A nanobody on a DUF1871 family protein, one variant at a time

The target is a DUF1871 family protein from Streptomyces sp. TRM68367, and the binder is a nanobody, a single antibody domain that reaches its target mainly through three loops, CDR1, CDR2 and CDR3. Everything here is computed, not measured: the structures are predicted, and each outcome comes from scoring the predicted interface. Whether any of these designs really binds is unknown.

Target sequence: MQPVDVHSNLRFLLNEWDPVGVADTVQDEYDCLIDPLLTRLRAGAGRAAIGEFLGSELEDHFALDPQPQEVDQLADRLVAWWSTIGAA

Starting design: QVQLQESGGGLVQAGGSLRLSCAASGNTDSIRSYGWYRQAPGKEREFVAGIVRGNTYYADSVKGRFTISRDNAKNTVYLQMNSLKPEDTAVYYCAAFPRFSPDYYWGQGTQVTVSS

Backbone model:
């Protein structure tokens, strides 16, 4: 297992996603998602489980109305990313 | 729809510098972020640096030595690599991330070789 700096990469991807719309001014808004996402990805979570987590966090933690398309796009991207870097 | 072309790779002595460029063409209006990744032979592709608008992100192994930047007028992203080490030897790939699509685009890569 070669988890070389996946934390920084995931922070980048979350700020690219930026559902709150604050990435231009802060870089750590989504840091609370990093460890839970990595835990799920390391456990082999697929798109559906990642999407459920993201939707729940958008609603409960960020007080947003999660849009399914937006959640599914990031979930797909994260699963593909995890597979691309060979961590899975 | 989006084509990425890396350039600027080559052979350099340890301690030296290189500047990589990534020129984006095609339907670039939806691209708001770019990343640099690298892959050494027999290893997995790893994150190097990313830029979202003007905010920059770095892997710990390159922080303080590498700088990502972009020129919006030229649709070009740069990676300035200073204080190069043999461990930086890899093919460097540019990636572009469209905002409203699960797709993302990769360039063909440029080889960077750092000799000791």
């Amino acid at each position: 297992m070669q988890p070389v700096d996946v934390h920084s990469n995931l922070r980048f991807l979350l700020n690219e996603w930026d559902p709150v719309g604050v990435a231009d001014t802060v870089q750590d808004e989504y840091d609370c998602l990093i460890d839970p996402l990595l835990t799920r990805l390391r456990a082999g979570a697929g798109r559906a489980a990642i999407g459920e987590f993201l939707g729940s966090e958008l609603e409960d933690h960020f007080a947003l109305d999660p849009q399914p398309q937006e959640v599914d796009q990031l979930a797909d991207r994260l699963v593909a990313w995890w597979s691309t870097i060979g961590a899975a | 729809q989006v084509q990425l072309q890396e350039s600027g790779g080559g052979l350099v002595q340890a301690g030296g510098s290189l500047r990589l460029s990534c020129a984006a063409s095609g339907n670039t209006d939806s691209i708001r972020s770019y990343g640099w990744y690298r892959q050494a032979p027999g290893k997995e592709r790893e994150f190097v640096a990313g830029i979202v608008r003007g905010n920059t992100y770095y892997a710990d192994s390159v922080k303080g030595r590498f700088t990502i930047s972009r020129d919006n007028a030229k649709n070009t992203v740069y990676l300035q690599m200073n204080s190069l080490k043999p461990e930086d030897t890899a093919v460097y790939y540019c990636a572009a991330f469209p905002r409203f699509s699960p797709d993302y685009y990769w360039g063909q890569g440029t080889q960077v070789t750092v000799s000791s």

Residues are numbered sequentially along each chain, not by an antibody scheme. In the starting model, the nanobody sits on helical surface of the target and the loops beside it. From CDR1, the side chain of Arg32 hydrogen-bonds to the backbone of the target's Glu16 and forms a salt bridge with its Asp18, while Ser33 rests against its Phe12. CDR2 covers the middle: Val52 and Tyr57 pack around the target's Phe12 and Asn15, Arg53 pairs with its Asp24, and the side chain of Asn55 hydrogen-bonds to the backbone of its Ala23. In CDR3, Phe97 lies among the target's Phe12, Leu13, Glu16 and Arg77, and the backbones of Pro98 and Ser101 hydrogen-bond to that same Arg77. Framework residues join in too, with Phe47 against the target's Ser8, Asn9 and Phe12. The surface is therefore mixed: a greasy patch around Phe12, ringed by charged and polar groups.

The first variant makes two swaps, S33G in CDR1 and F100Y in CDR3. The result is no predicted change, so the starting design stays the reference. Ser33 had packed against the target's Phe12; Gly33, with no side chain, only comes near Glu16. The backbone hydrogen bond from Phe100 to the target's Gln73 is also gone, leaving Tyr100 just within reach of it. Elsewhere Arg32 now packs on the target's Glu16 and Asn55 hydrogen-bonds to its Asp24, so these gains may offset the losses.

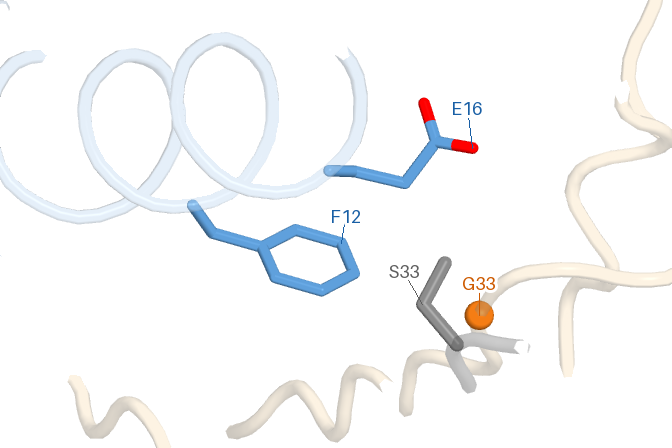
Close-up of S33G with the target's Phe12 and Glu16, the old side chain in gray, the new one in orange and the target's residues in blue. Throughout, dashed lines are the polar contacts of just the one model drawn; the description keeps to bonds found in a majority of the models.

The next variant has a single swap, F97L, in CDR3. It brings a predicted gain and becomes the best design so far. Phe97 had touched the target's Phe12, Leu13, Glu16 and Arg77; Leu97 keeps only Phe12 and Arg77, while Asn55 picks up a hydrogen bond to Asp24. Fewer contacts alongside a better outcome is a useful warning against simple counting. Perhaps the smaller leucine, still greasy, fits beside Phe12 with less crowding.

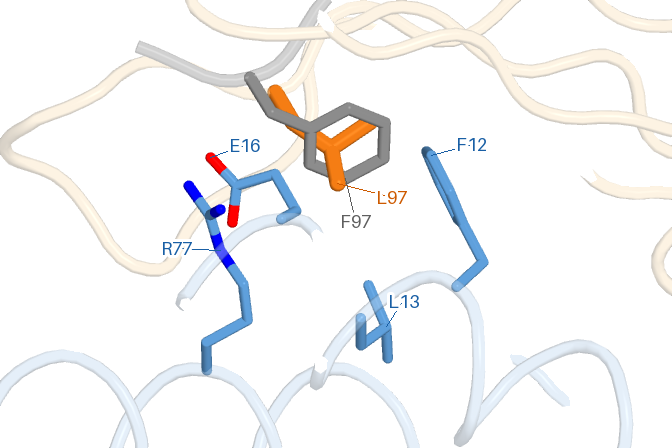
Close-up of F97L beside the target's Phe12, Leu13, Glu16 and Arg77.

Three swaps come together next: G50Q and Y58V in CDR2, and L97R in CDR3. This is a large predicted loss, and the best design so far is kept. Before the change, Gly50 just reached the target's Phe12, Tyr58 came close to Ser8, and Leu97 packed on Phe12 and Arg77. The model finds no trustworthy placement for the variant, so there are no new contacts to read. A positive charge at 97, near the target's Arg77, looks unhelpful, but the three effects cannot be separated here.

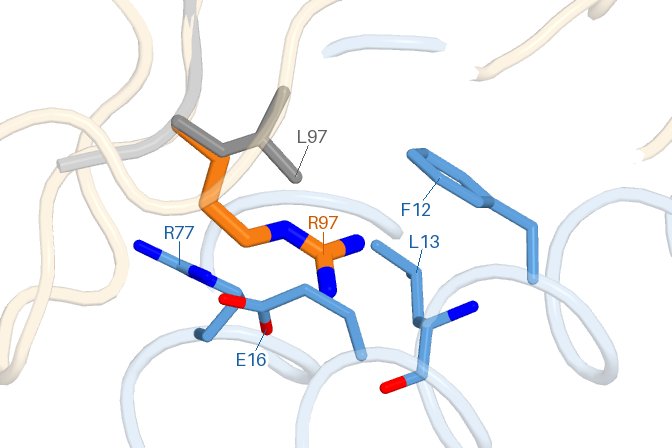
L97R near the target's Phe12, Leu13, Glu16 and Arg77, with the variant laid onto the earlier design's pose.

The following variant combines R53K and Y57E in CDR2 with Y104L in CDR3. Again there is a large predicted loss, and nothing is carried forward. Arg53 had formed salt bridges with the target's Asp18 and Asp24, Tyr57 had packed across Arg11, Phe12, Asn15 and Gln27, and Tyr104 had grazed Leu13, Arg77 and Trp81. No reliable pose replaces that picture. Since Lys53 keeps the positive charge, losing the broad ring of Tyr57 is a plausible cost, though the trio does not prove it.

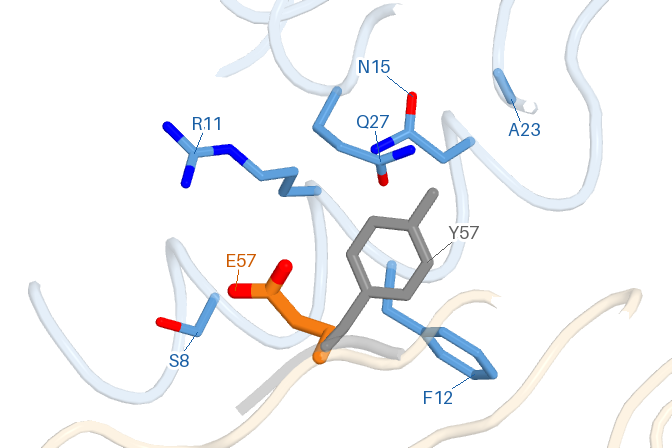
Close-up of Y57E with the target's Ser8, Arg11, Phe12, Asn15, Ala23 and Gln27.

Now come R32Y in CDR1, R53V in CDR2 and R99V in CDR3, all in one variant. The outcome is a predicted loss, and the reference does not move. Arg32 had been packing on the target's Glu16, Arg53 had been paired with Asp18 and Asp24, and Arg99 had only skimmed Gln73. The variant's pose is too uncertain to say what the new residues touch. All three swaps remove positive charge, which probably suits this acidic side of the site poorly.

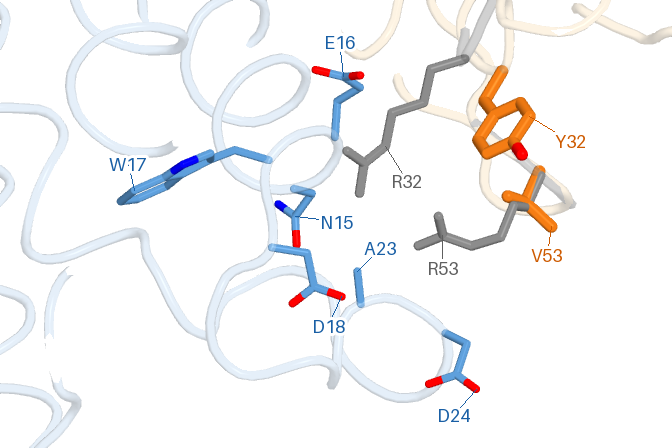
Close-up of R53V and R32Y with the target's Asn15, Glu16, Trp17, Asp18, Ala23 and Asp24.

Two neighboring CDR3 positions change next, S101D and D103N. Together they give a predicted gain, and both are carried forward. The backbone hydrogen bond from residue 101 to the target's Arg77 survives the change. Asp103 had made no steady contact, whereas Asn103 lightly touches Arg77 and Ala80; in exchange, Pro102 stops packing on Arg77. A negative charge at 101 may suit the neighborhood of that arginine, although the model shows no direct salt bridge, and the pair cannot be split.

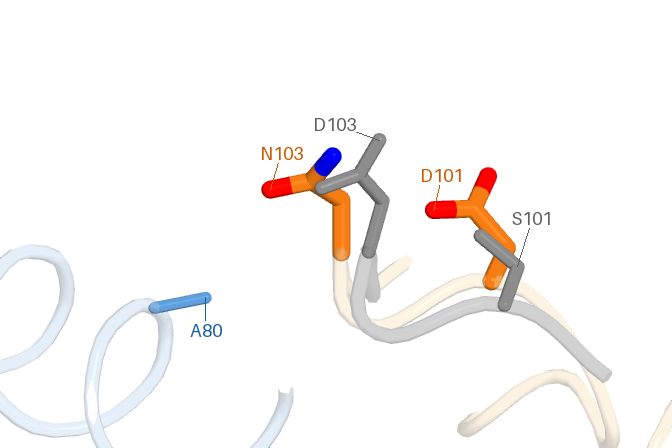
Close-up of S101D and D103N near the target's Ala80.

A lone swap follows, P98V in CDR3. The predicted outcome does not move, so Pro98 remains in the best design so far. Residue 98 gives the target's Arg77 a backbone hydrogen bond both before and after. That is a likely reason for the tie: the interaction belongs to the main chain, so the side chain matters less.

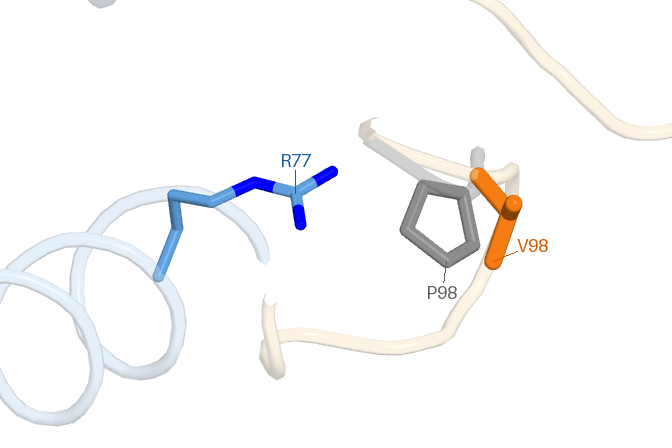
Close-up of P98V beside the target's Arg77.

Another single swap, G54S, lies in CDR2. It costs the design a predicted loss and is dropped. Neither Gly54 nor Ser54 steadily touches the target, so the effect must be indirect. Around it, Arg32, Ser33 and Leu97 all lose contacts with the target's Glu16, while Pro102 gains packing on Arg77. Glycine allows backbone shapes that other residues resist, so the serine may disturb the loop, but the contacts don't establish this.

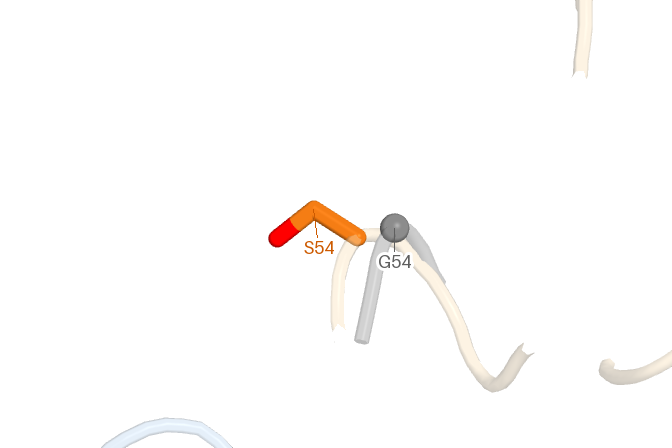
Close-up of G54S, where no target residue lies close enough to be drawn.

The next variant places L97E, F100S and Y104L together in CDR3. The predicted loss is large, and the reference stays put. Leu97 had packed on the target's Phe12, Glu16 and Arg77. Glu97 does gain a salt bridge with Arg77, but it gives up Phe12 and sets its negative charge close to that of Glu16, which may outweigh the benefit. Phe100's light touch on Gln73 and Tyr104's packing on Trp81 vanish as well, so the blame is shared among three swaps.

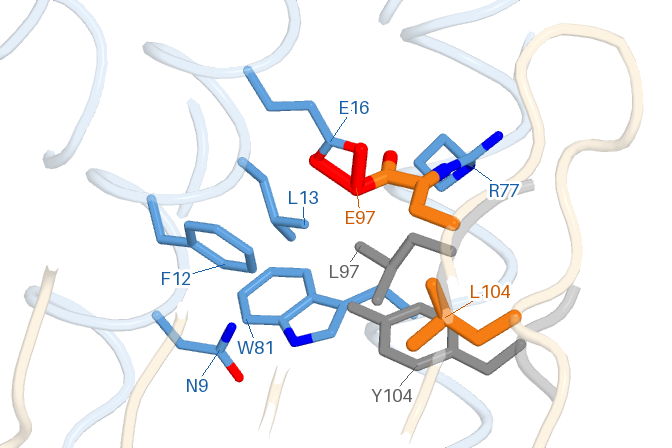
Close-up of L97E and Y104L with the target's Asn9, Phe12, Leu13, Glu16, Arg77 and Trp81.

I51F in CDR2 is paired with R99N in CDR3. This variant also takes a large predicted loss and is set aside. Residue 51 only brushes the target's Phe12 in either form, and Asn99 actually gains a backbone hydrogen bond to Gln73. Arg53, however, trades its salt bridge with Asp24 for a hydrogen bond to the backbone of Glu16, and Leu97 no longer packs on Glu16. The lost charge pairing may contribute, but it hardly accounts for the size of the drop.

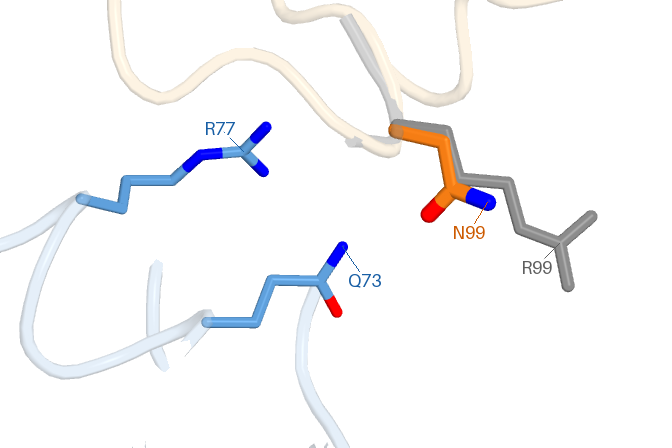
Close-up of R99N with the target's Gln73 and Arg77.

Another three-way variant joins N55D in CDR2 to L97E and Y104S in CDR3. Once more the predicted loss is large, and none of the swaps is kept. Asn55 had hydrogen-bonded to the target's Asp24 and to the backbone of Ala23; Asp55 merely hovers near them. Glu97 again pairs with Arg77, loses Phe12 and crowds Glu16, while Ser104 no longer reaches Trp81. Two new negative charges near acidic target residues are a reasonable suspect, with no way to divide the cost.

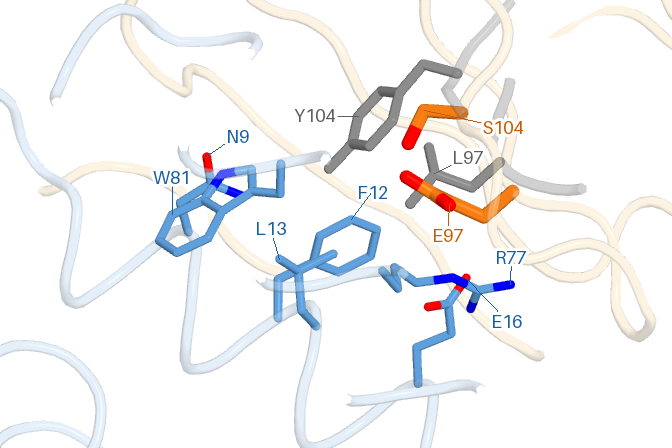
Close-up of L97E and Y104S with the target's Asn9, Phe12, Leu13, Glu16, Arg77 and Trp81.

Next, A59K at the end of CDR2 is combined with P102Q in CDR3. A large predicted loss follows, so both are discarded. Lys59 still packs on the target's Asp5, as Ala59 did, and Gln102 still packs on Asp76. What disappears is the backbone hydrogen bond from residue 102 to Arg77, along with the contacts Arg32 and Ser33 made with Glu16. Lysine beside an aspartate sounds favorable on charge alone, and these contacts do not fully explain so steep a fall.

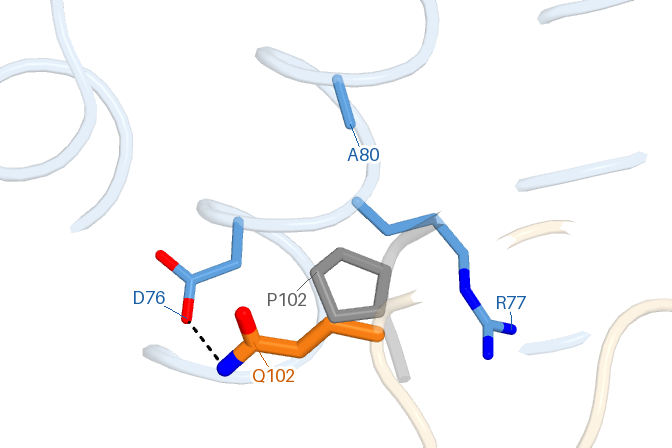
Close-up of P102Q with the target's Asp76, Arg77 and Ala80.

This variant brings together S33A in CDR1 with P98V and Y104L in CDR3. It earns a predicted gain, and all three swaps enter the best design so far. Ala33 keeps the packing on the target's Phe12 but gives up Ser33's hydrogen bond to Glu16. Val98 retains the backbone hydrogen bond to Arg77, and Leu104 touches Arg77 and Trp81 only lightly. Meanwhile Arg32 forms a salt bridge with Glu16, Leu97 reaches Leu13, and Pro102 packs on Arg77. Small, greasy Ala33 may suit Phe12, but the gain belongs to the trio.

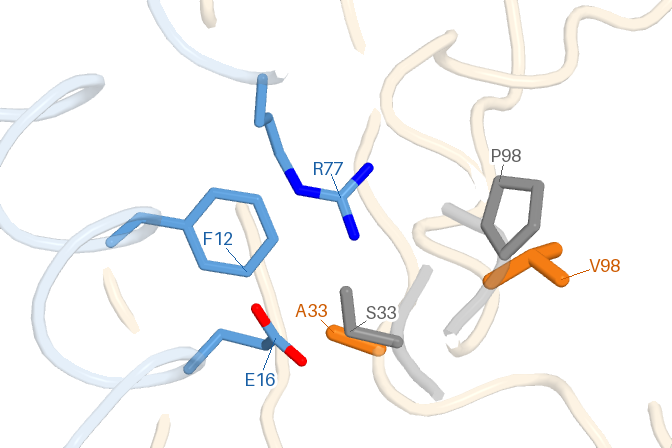
Close-up of S33A and P98V with the target's Phe12, Glu16 and Arg77.

G50Q now returns, this time as the only swap. The predicted loss is large, and Gly50 stays. Glycine here sits just within reach of the target's Phe12, and the model has no dependable pose for the glutamine version. A long polar side chain probably has too little room at this spot. Because nothing else changes, the cost can be assigned to this position.

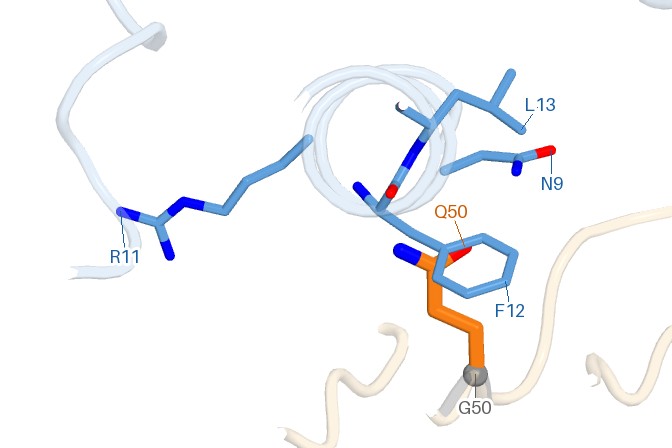
G50Q near the target's Asn9, Arg11, Phe12 and Leu13, with the variant laid onto the earlier design's pose.

T56H and Y57Q in CDR2 are joined by V98L in CDR3. Together they bring a predicted loss, and the reference is unchanged. Residues 56 and 98 keep their backbone hydrogen bonds to the target's Gln27 and Arg77. Gln57 gains a hydrogen bond to Asn15 but no longer packs on Gln27, and Tyr58 loses its backbone hydrogen bond to Ser8. Replacing an aromatic ring with a slimmer polar chain may weaken the cover over Phe12, though the other swaps could also matter.

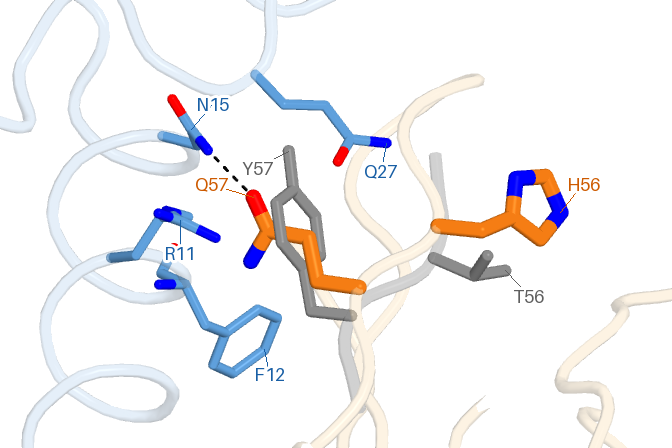
Close-up of Y57Q and T56H with the target's Arg11, Phe12, Asn15 and Gln27.

Two CDR3 swaps, V98P and L104D, make up the next variant. It shows a predicted loss and is not adopted. Pro98 preserves the backbone hydrogen bond to the target's Arg77, and Asp104 adds a salt bridge to the same residue. Yet Arg32 loses its salt bridge with Glu16, and Leu97 withdraws from Leu13 and Glu16. The new charge pair may simply not repay what goes missing around it.

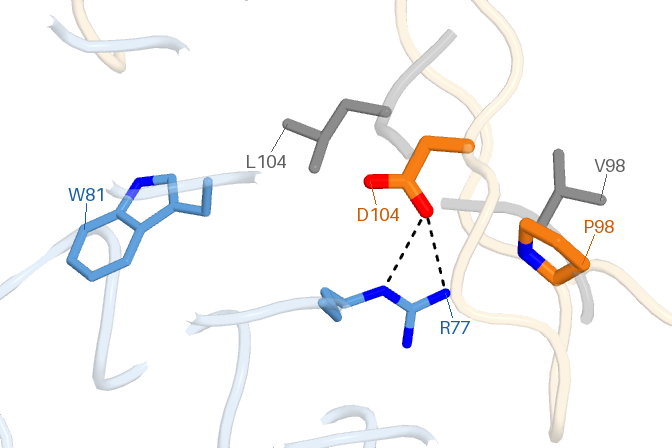
Close-up of V98P and L104D with the target's Arg77 and Trp81.

That was the last variant. The overall best is the design that took in S33A, P98V and Y104L on top of F97L, S101D and D103N, and it stands as a large predicted gain over the start.

Final design: QVQLQESGGGLVQAGGSLRLSCAASGNTDSIRAYGWYRQAPGKEREFVAGIVRGNTYYADSVKGRFTISRDNAKNTVYLQMNSLKPEDTAVYYCAALVRFDPNLYWGQGTQVTVSS

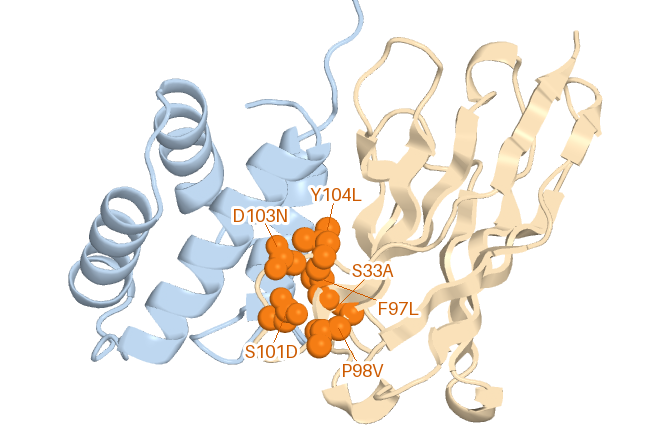
The whole final complex, with the target in pale blue, the binder in pale orange, and the side chains that differ from the start as orange spheres.

What does this target want from a binder? The predictions favor a greasy center with charges placed around it. At 97, next to the target's Phe12, leucine does better than phenylalanine, and that comparison is clean. Arginine and glutamate there appear only in variants with large predicted losses, always with other swaps. Position 33 seems to want something small: alanine is part of a gain, glycine part of a tie. Tyr57 looks worth keeping for its broad packing, since both polar replacements sit in losing combinations.

Around that center, Arg32 and Arg53 suit the target's acidic Glu16, Asp18 and Asp24. Swaps at either arginine occur only in losing groups, so their separate value remains unproven. Near the target's Arg77, Asp101 and Asn103 are favored as a pair, and the backbone at 98 matters more than the choice between proline and valine. Leucine at 104 belongs to the best design but also to two losing groups, so its own contribution is unclear.

The firmest cautions concern the glycines: glutamine at 50 and serine at 54 each lower the prediction alone. Beyond that, be wary of putting negative charge near Glu16, and don't assume that one new salt bridge will pay for lost packing.